# Tuning a nanobody against a Sulfurimonas thioredoxin family protein

The target was a thioredoxin family protein from an unclassified Sulfurimonas, possibly one domain of the full protein. The site consisted mostly of loops, bordered by a short stretch of strand, and the binder was a 119-residue nanobody.

Target sequence: MNKLLWLLLPLLADAVDWRSWEQGKAEAHESGRNILAALVRDDCHYCHDMEQAVFNDGAMSRWVEGCFVPVKINLSKRDVPFKARVPMTPTFVILQPDGSIIKTVPGSWNREDFTALTASACTKE

Starting nanobody: EVQLLESGGGLVQPGGSLRLSCAASGRTLSSYSVAWFRQAPGKERELVSEIDLDGNIYYADSVKGRFTISRDNSKNTLYLQMNSLKPEDTAVYYCNALRVSGGRMYDYWGQGTLVTVSS

A model of the two together, with the target as the first chain:
């Protein structure tokens, strides 16, 4: 198998490729996609459950990557880098490339509900 | 299905103290993220302090060291102790309780209590 085929395998992976906040801001600026920031903690059972049920699903991960620049921010390791309410973990914050907040979605959701709650902020390209 | 009733607002001089209470009925607050918001005339509502679902406490920078949030689950009541009050703290203060369960968001607000800090 050639090296291009091996490089394409990560792009076809069945999971969201979470960026750092700094990487995600740069990518959002370049692509024009909104940022989907997942605010999580190390000891968050609901964060783990949602990762397995939602963000490790192949179709769902491709939808997320097409609509947003996905960013994970671990609040066990750093403070929120923007002014947002974090009433629970996980909490999802959708930001424009300029950093302005469009929407906050607290809680853990199944695939269908997460899609419905975030689809209006999708900037497909 | 949760009702929130704030009390303890009033007129106070700069440097004074007030304690706000938010009595909940219908369901216990123990399964909710609970918060105090405030809205000054001509301004947007802002988060003052919060006890999140994991028990972590947040304070807005403008109130850190002066305000203390607490919760008494046996009385189903949220409190905000406000010390060293400034004219800038003048606002209507709102209690909030938030829970996500069973594919639904439950977001409850009180009617507010007015705090006026003026000489």

Numbering runs sequentially along each chain, with no antibody scheme applied. Every structure and every effect on binding here was computed, not measured. Each candidate carried mutations made on the best nanobody so far, which I call the working design.

## The CDRs around target P87 and M88

The first candidate combined L53G and V100P. In CDR2, L53 shared a backbone hydrogen bond with target P87 and lay against M88, while V100 in CDR3 touched target M88, G107 and W109. Checked in silico, the pair looked like a major downgrade. No reliable pose emerged, so any explanation is a guess: glycine removes a packing side chain, and proline may have bent CDR3.

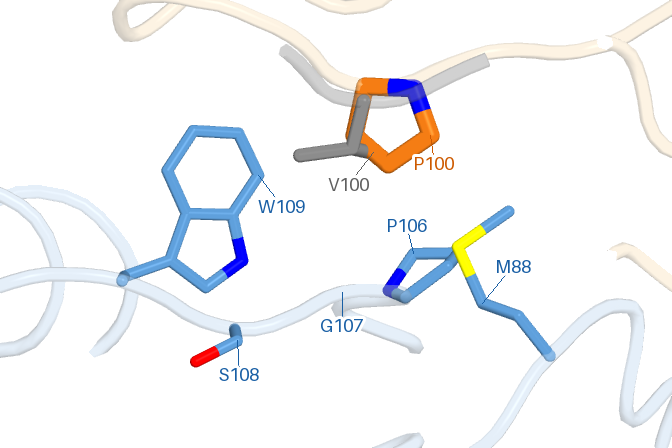
V100P near target M88, P106 and W109, with the old side chain in gray, the new one in orange and target residues in blue. Throughout, dashed lines are the polar contacts of just the one model drawn; the text counts only contacts that most of the models share.

Next came D54E with L98S. Binder D54 hydrogen-bonded to target T89, and binder L98 rested on target P87, M88 and P106. As for predicted binding, this candidate ended up far worse. It could not be placed with confidence, perhaps because a small polar serine left that nonpolar patch uncovered.

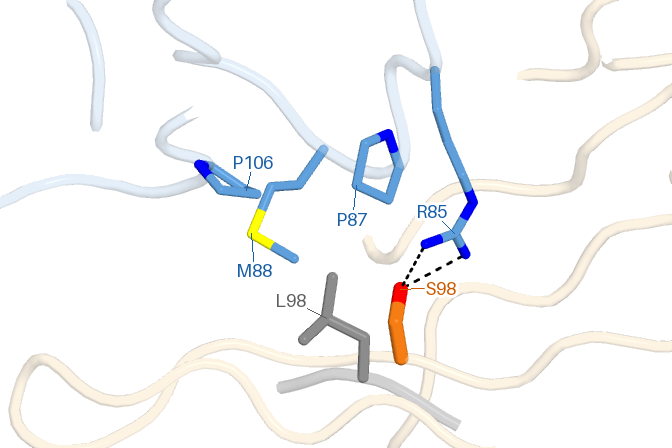
L98S beside target R85, P87, M88 and P106.

S33L and V100L enlarged two side chains. In CDR1, S33 touched target P87 and hydrogen-bonded to its backbone, while binder V100 sat against target M88, G107 and W109. The predicted effect was much weaker binding. The pose was uncertain, but leucine has no hydroxyl to replace serine's, and either larger residue might have crowded the target.

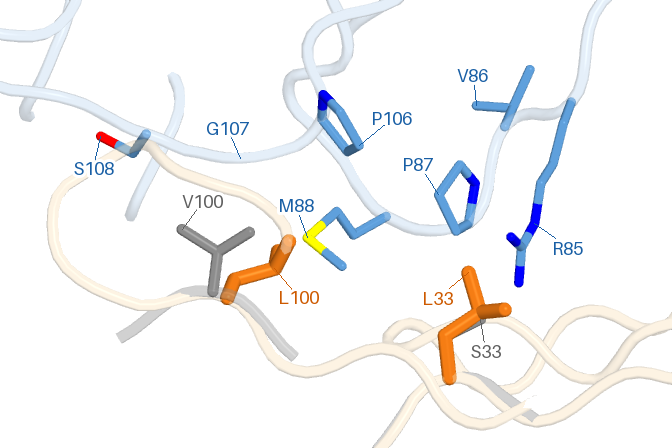
S33L and V100L laid onto the earlier pose, near target R85, P87, M88 and P106.

S33D and D54N changed the binder's hydrogen-bond partners for target P87 and T89, respectively. Once they were scored, the computed verdict was a large loss. There was no dependable geometry to inspect, though aspartate at 33 would normally be unable to donate a hydrogen bond to a backbone carbonyl.

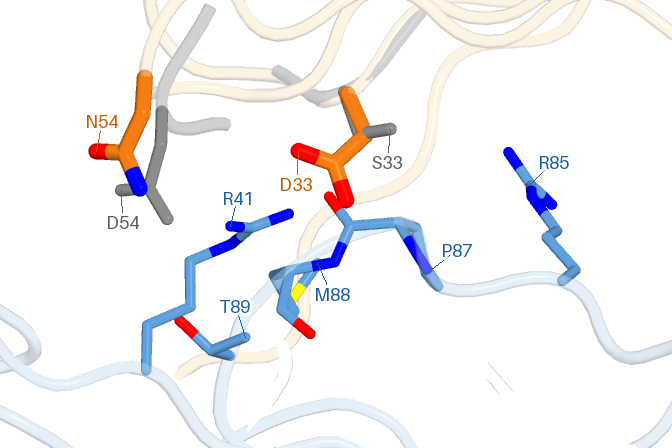
S33D and D54N superimposed on the earlier pose, with target R41, P87 and T89.

Let's talk about L53I with D54E. Binder L53 held the target's P87 backbone and M88, and binder D54 bonded to target T89. The pair was predicted to help binding and became the working design. Those contacts all survived, and E54 added a salt bridge to target R41. Glutamate's extra methylene plausibly supplied the reach, although neither mutation was tested alone. This also made L98S the likelier culprit in the earlier candidate containing D54E.

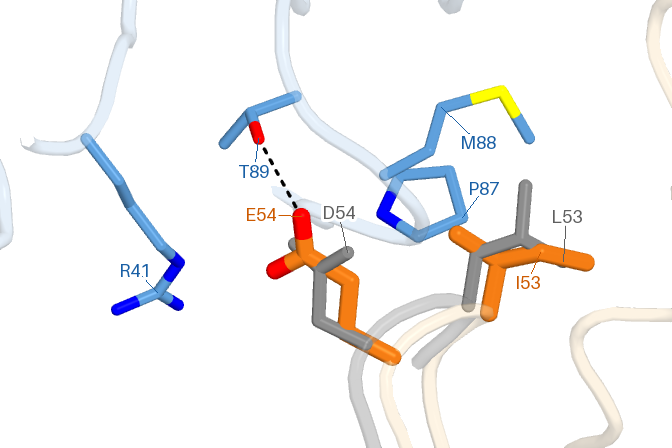
L53I and D54E alongside target R41, P87, M88 and T89.

I53F was paired with G103T. Binder I53 contacted target M88 and the P87 backbone, whereas G103 in CDR3 only grazed target W109 and D113. The in silico check suggested a severe downgrade. No convincing pose was found. A rigid phenyl ring may have fitted poorly, or CDR3 may have needed glycine's flexibility.

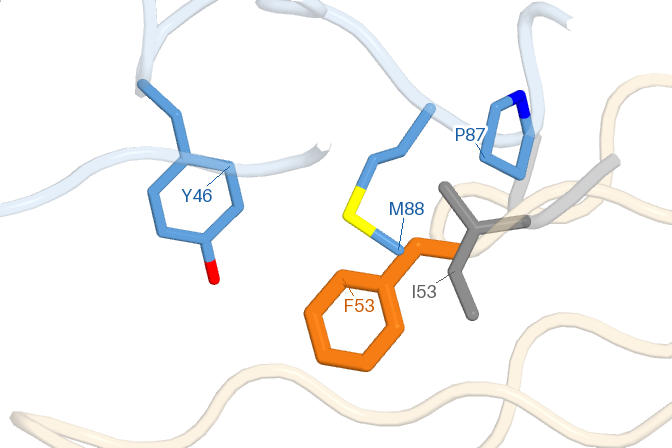
I53F near target Y46, P87 and M88.

D52N, L98F and G103F arrived together. Binder D52 now formed a salt bridge with target R41 and touched P87. Binder L98 covered target P87, M88 and P106, and binder G103 skimmed target W109 and D113. As for this trio, the nanobody ended up with far worse predicted binding. Its placement was unresolved, so the lost charge could not be separated from the added bulk.

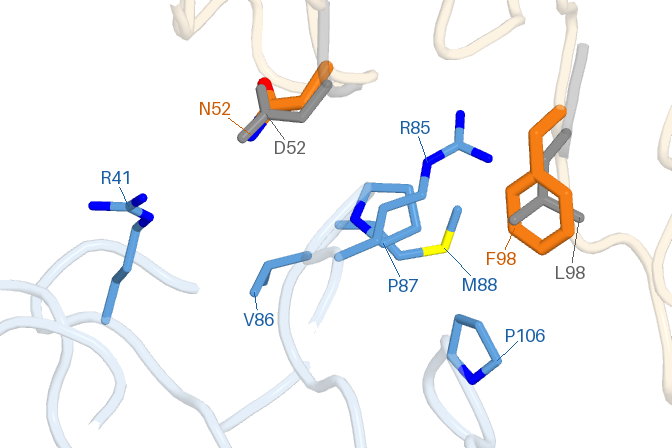
D52N and L98F among target R41, R85, P87, M88 and P106.

## The R41 edge and the central patch of the target

N56Y changed a CDR2 asparagine that only brushed target R41. The computed effect was stronger binding, and the mutation joined the working design. Y56 lay against target R41, and this time the predicted gain belonged to one substitution. An aromatic ring offers a broad surface for arginine's flat, charged end, which may have contributed.

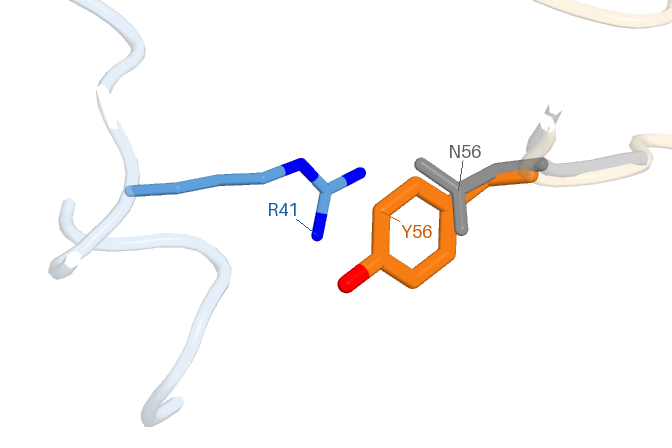
N56Y next to target R41.

S33M and I53P altered two binder residues at target P87: S33 touched it, and I53 bonded to its backbone while leaning on target M88. The pair was scored, and the predicted verdict was a heavy loss. No trustworthy pose remained. Proline lacks a backbone NH and restricts the chain, so it could have disrupted that bond, while methionine may have been too long for position 33.

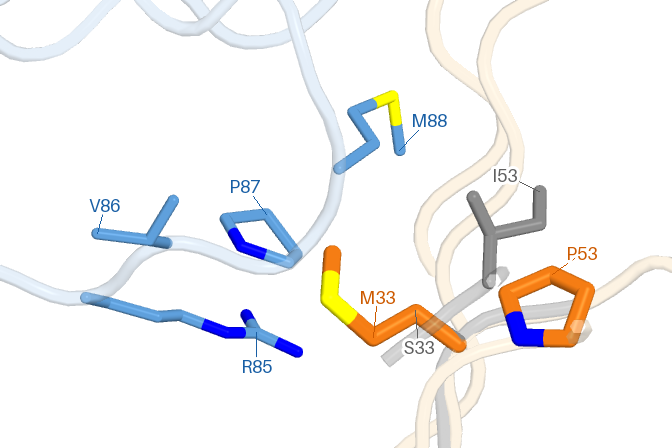
S33M and I53P overlaid on the earlier pose, beside target R85 through M88.

Consider L98I by itself, at the binder leucine spanning target P87, M88 and P106. It hurt predicted binding badly. I98 kept only target P87, and a regained hydrogen bond from binder S33 to that proline's backbone did not compensate. Isoleucine branches closer to the main chain and apparently could not cover the same patch in this pose.

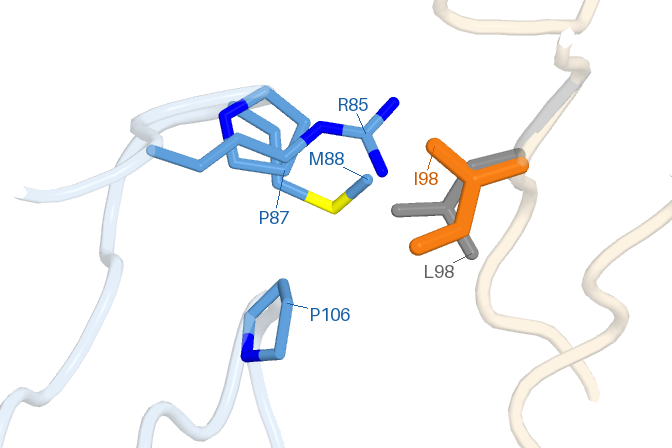
L98I facing target R85, P87, M88 and P106.

Y56I replaced the binder ring lying against target R41. Checked in silico, it looked like a wash, so tyrosine stayed. I56 made only glancing contact with target R41, meaning that the contacts did not explain the tie. A sizeable, largely nonpolar side chain may have mattered more than the ring itself.

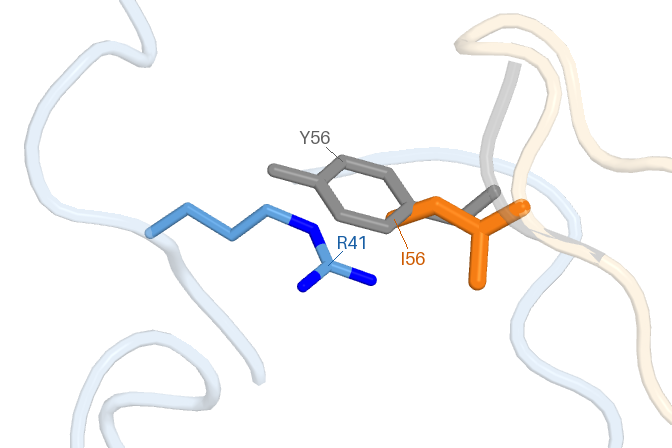
Y56I beside target R41.

As for Y56S, which swapped the same R41-facing tyrosine for serine, the binder ended up with worse predicted binding. S56 had no persistent contact with the target. That fitted a preference for nonpolar bulk, since tyrosine and isoleucine both fared better here than small, polar serine.

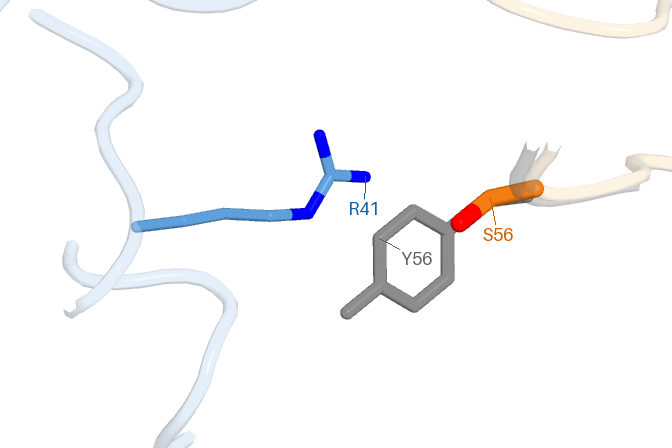
Y56S shown with target R41.

A35W came with V100L. In CDR1, A35 scarcely reached target R85, while binder V100 contacted target M88, G107 and W109. The expected effect was far weaker binding. The model settled on no clear pose. Tryptophan could have crowded target R85, but V100L had now appeared in two poor candidates and could not be cleared.

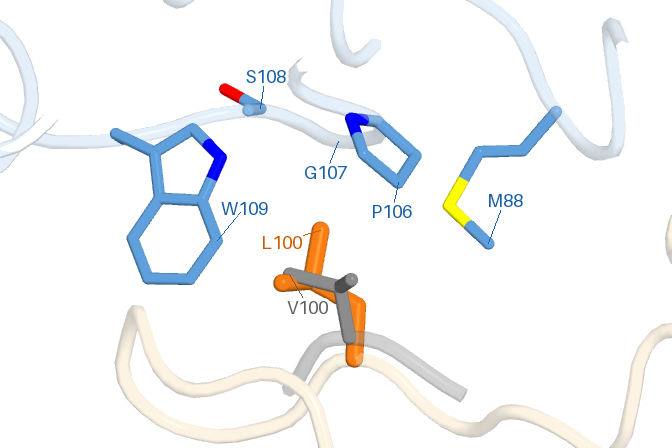
V100L placed on the earlier pose, near target M88, P106, G107 and W109.

Y56D and G103R introduced charges where binder Y56 met target R41 and binder G103 lightly touched target W109 and D113. Scoring returned a verdict of a large predicted loss. R103 did lie against target D113 and form a salt bridge, and binder L98 picked up target R85. However, D56 hardly reached target R41, binder E54 lost its hydrogen bond to target T89, and binder V100 left target G107. The new ion pair apparently could not repay those losses.

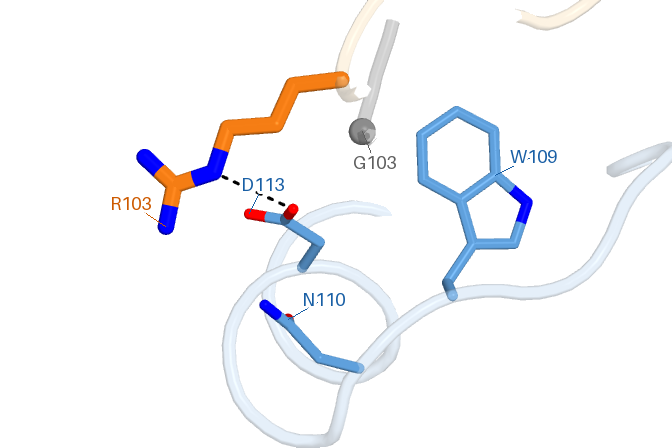
G103R near target W109, N110 and D113.

## The binder face along target R85 to T89

Let's turn to D52F, Y58R and L98I. Binder D52 paired with target R41 and touched P87, binder Y58 had no stable partner, and binder L98 covered target P87, M88 and P106. Together the mutations helped predicted binding, and all three were carried forward.

The pose shifted. F52 spread across target L75 and V86 through T89, R58 formed a salt bridge with target D79, and I98 met target R85 and P87. Elsewhere, binder S33 gained a hydrogen bond to target R85, binder E44 a salt bridge to target K83, and binder E54 contact with target M88. Binder L47 and E50 gave up their packing against target R85, and E50 also left target P87.

Broad nonpolar contact at 52 may have outweighed the lost salt bridge, though no mutation could take sole credit. L98I had been very damaging alone, so its effect probably depended on its neighbours and the pose.

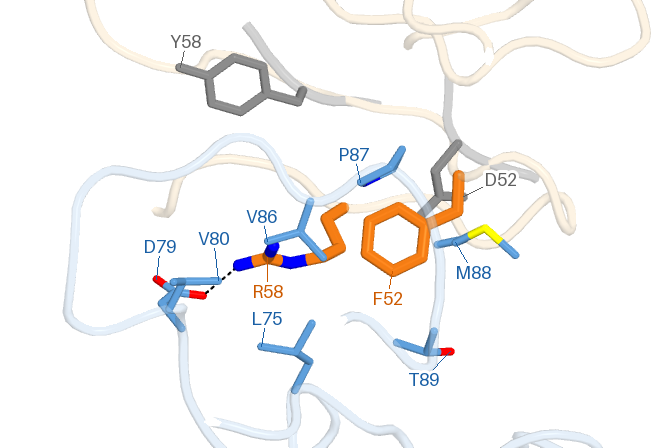
D52F and Y58R with target L75, D79, V80 and V86 through T89.

F52M and I98V revisited two of those positions. Binder F52 touched target L75 and V86 through T89, and binder I98 touched target R85 and P87. Checked in silico, the pair looked like an upgrade and entered the working design.

M52 kept every partner except target L75, and V98 kept both of its own. Binder A35 now rested on target R85, while binder E50 contacted target V86 and hydrogen-bonded to its backbone. In exchange, binder I53 lost target M88, and binder R58 lost its bridge to target D79. The slimmer side chains may jointly have let the target loop settle closer.

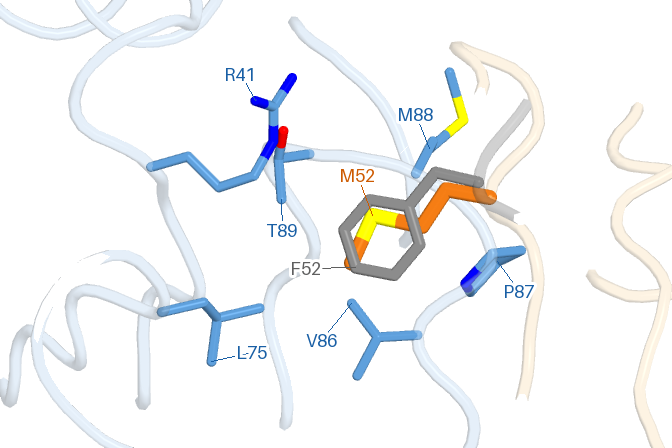
F52M among target R41, L75 and V86 through T89.

M52Q and R58E followed, with binder M52 lying along target V86 through T89 and binder R58 against target V80. As for this pair, modelled binding ended up far worse. Q52 hydrogen-bonded to target R41 and the V86 backbone but packed against only V86 and P87. E58 bridged to target R41, yet sat near the negative charge of target D79. Binder Y56 gained a hydrogen bond to target D43, while binder A35 and E50 lost their recently acquired contacts. Lost packing, charge repulsion and the cost of stripping water from polar groups probably outweighed the new bonds.

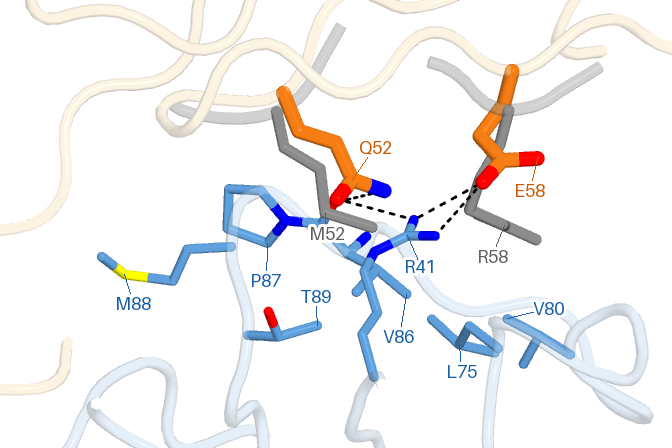
M52Q and R58E near target R41, V80, V86 and P87.

S33N was combined with E54T. Binder S33 hydrogen-bonded to target R85 through both backbone and side chain, and touched target P87. Binder E54 bridged to target R41, lay against M88 and bonded to both the backbone and side chain of T89. The modelled effect was much weaker binding. No reliable pose was available, but threonine lacks glutamate's reach and charge, and asparagine may have overfilled serine's space.

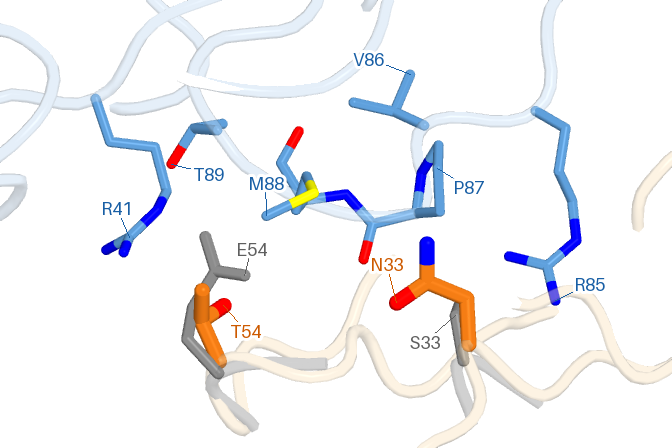
S33N and E54T laid onto the earlier pose, with target R41 and R85 through T89.

## The interface as a whole

The best design overall carried D52M, L53I, D54E, N56Y, Y58R and L98V relative to the start. It was predicted to bind far better than the starting nanobody, with a confidently modelled interface.

Final nanobody: EVQLLESGGGLVQPGGSLRLSCAASGRTLSSYSVAWFRQAPGKERELVSEIMIEGYIRYADSVKGRFTISRDNSKNTLYLQMNSLKPEDTAVYYCNAVRVSGGRMYDYWGQGTLVTVSS

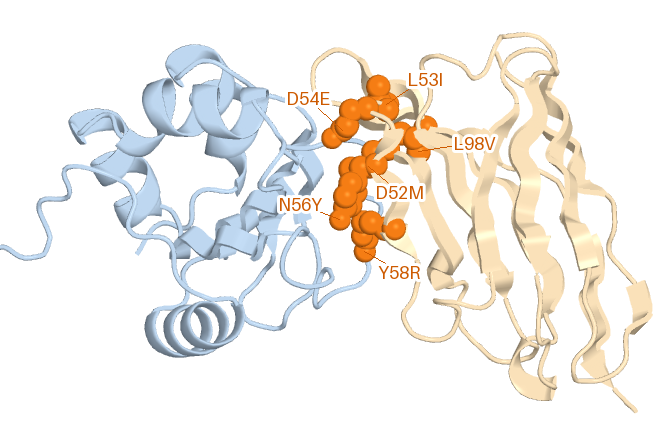
The whole final complex, with the target in pale blue, the binder in pale orange and side chains that differ from the start as orange spheres.

The predictions favored a close nonpolar fit along the target's R85 to T89 loop. Methionine at binder 52 worked best in company with valine at 98, while binder V100 and M105 extended the surface to target P106. Isoleucine at binder 53 preserved the backbone bond to target P87. Binder A35 and F37 cradled target R85, with binder S33, E50 and N96 supplying its polar partners.

Toward target R41, the models favored a long acidic side chain at binder 54, able to reach target T89 as well, and tyrosine or isoleucine at 56. At the rim, binder R58 rested on target V80, and framework residues E44 and K64 paired with target K83 and D79, respectively.

The predictions argued against a small polar residue at binder 56. They also disfavored candidates with larger residues at 33 or 35, glycine, proline or phenylalanine at 53, neutral residues at 54, replacements for V100 or G103, or glutamine at 52 with glutamate at 58. These latter warnings all came from combined mutations, so individual blame remained uncertain. Overall, the predictions favored new salt bridges and hydrogen bonds only when the fit around the target's central loop held up.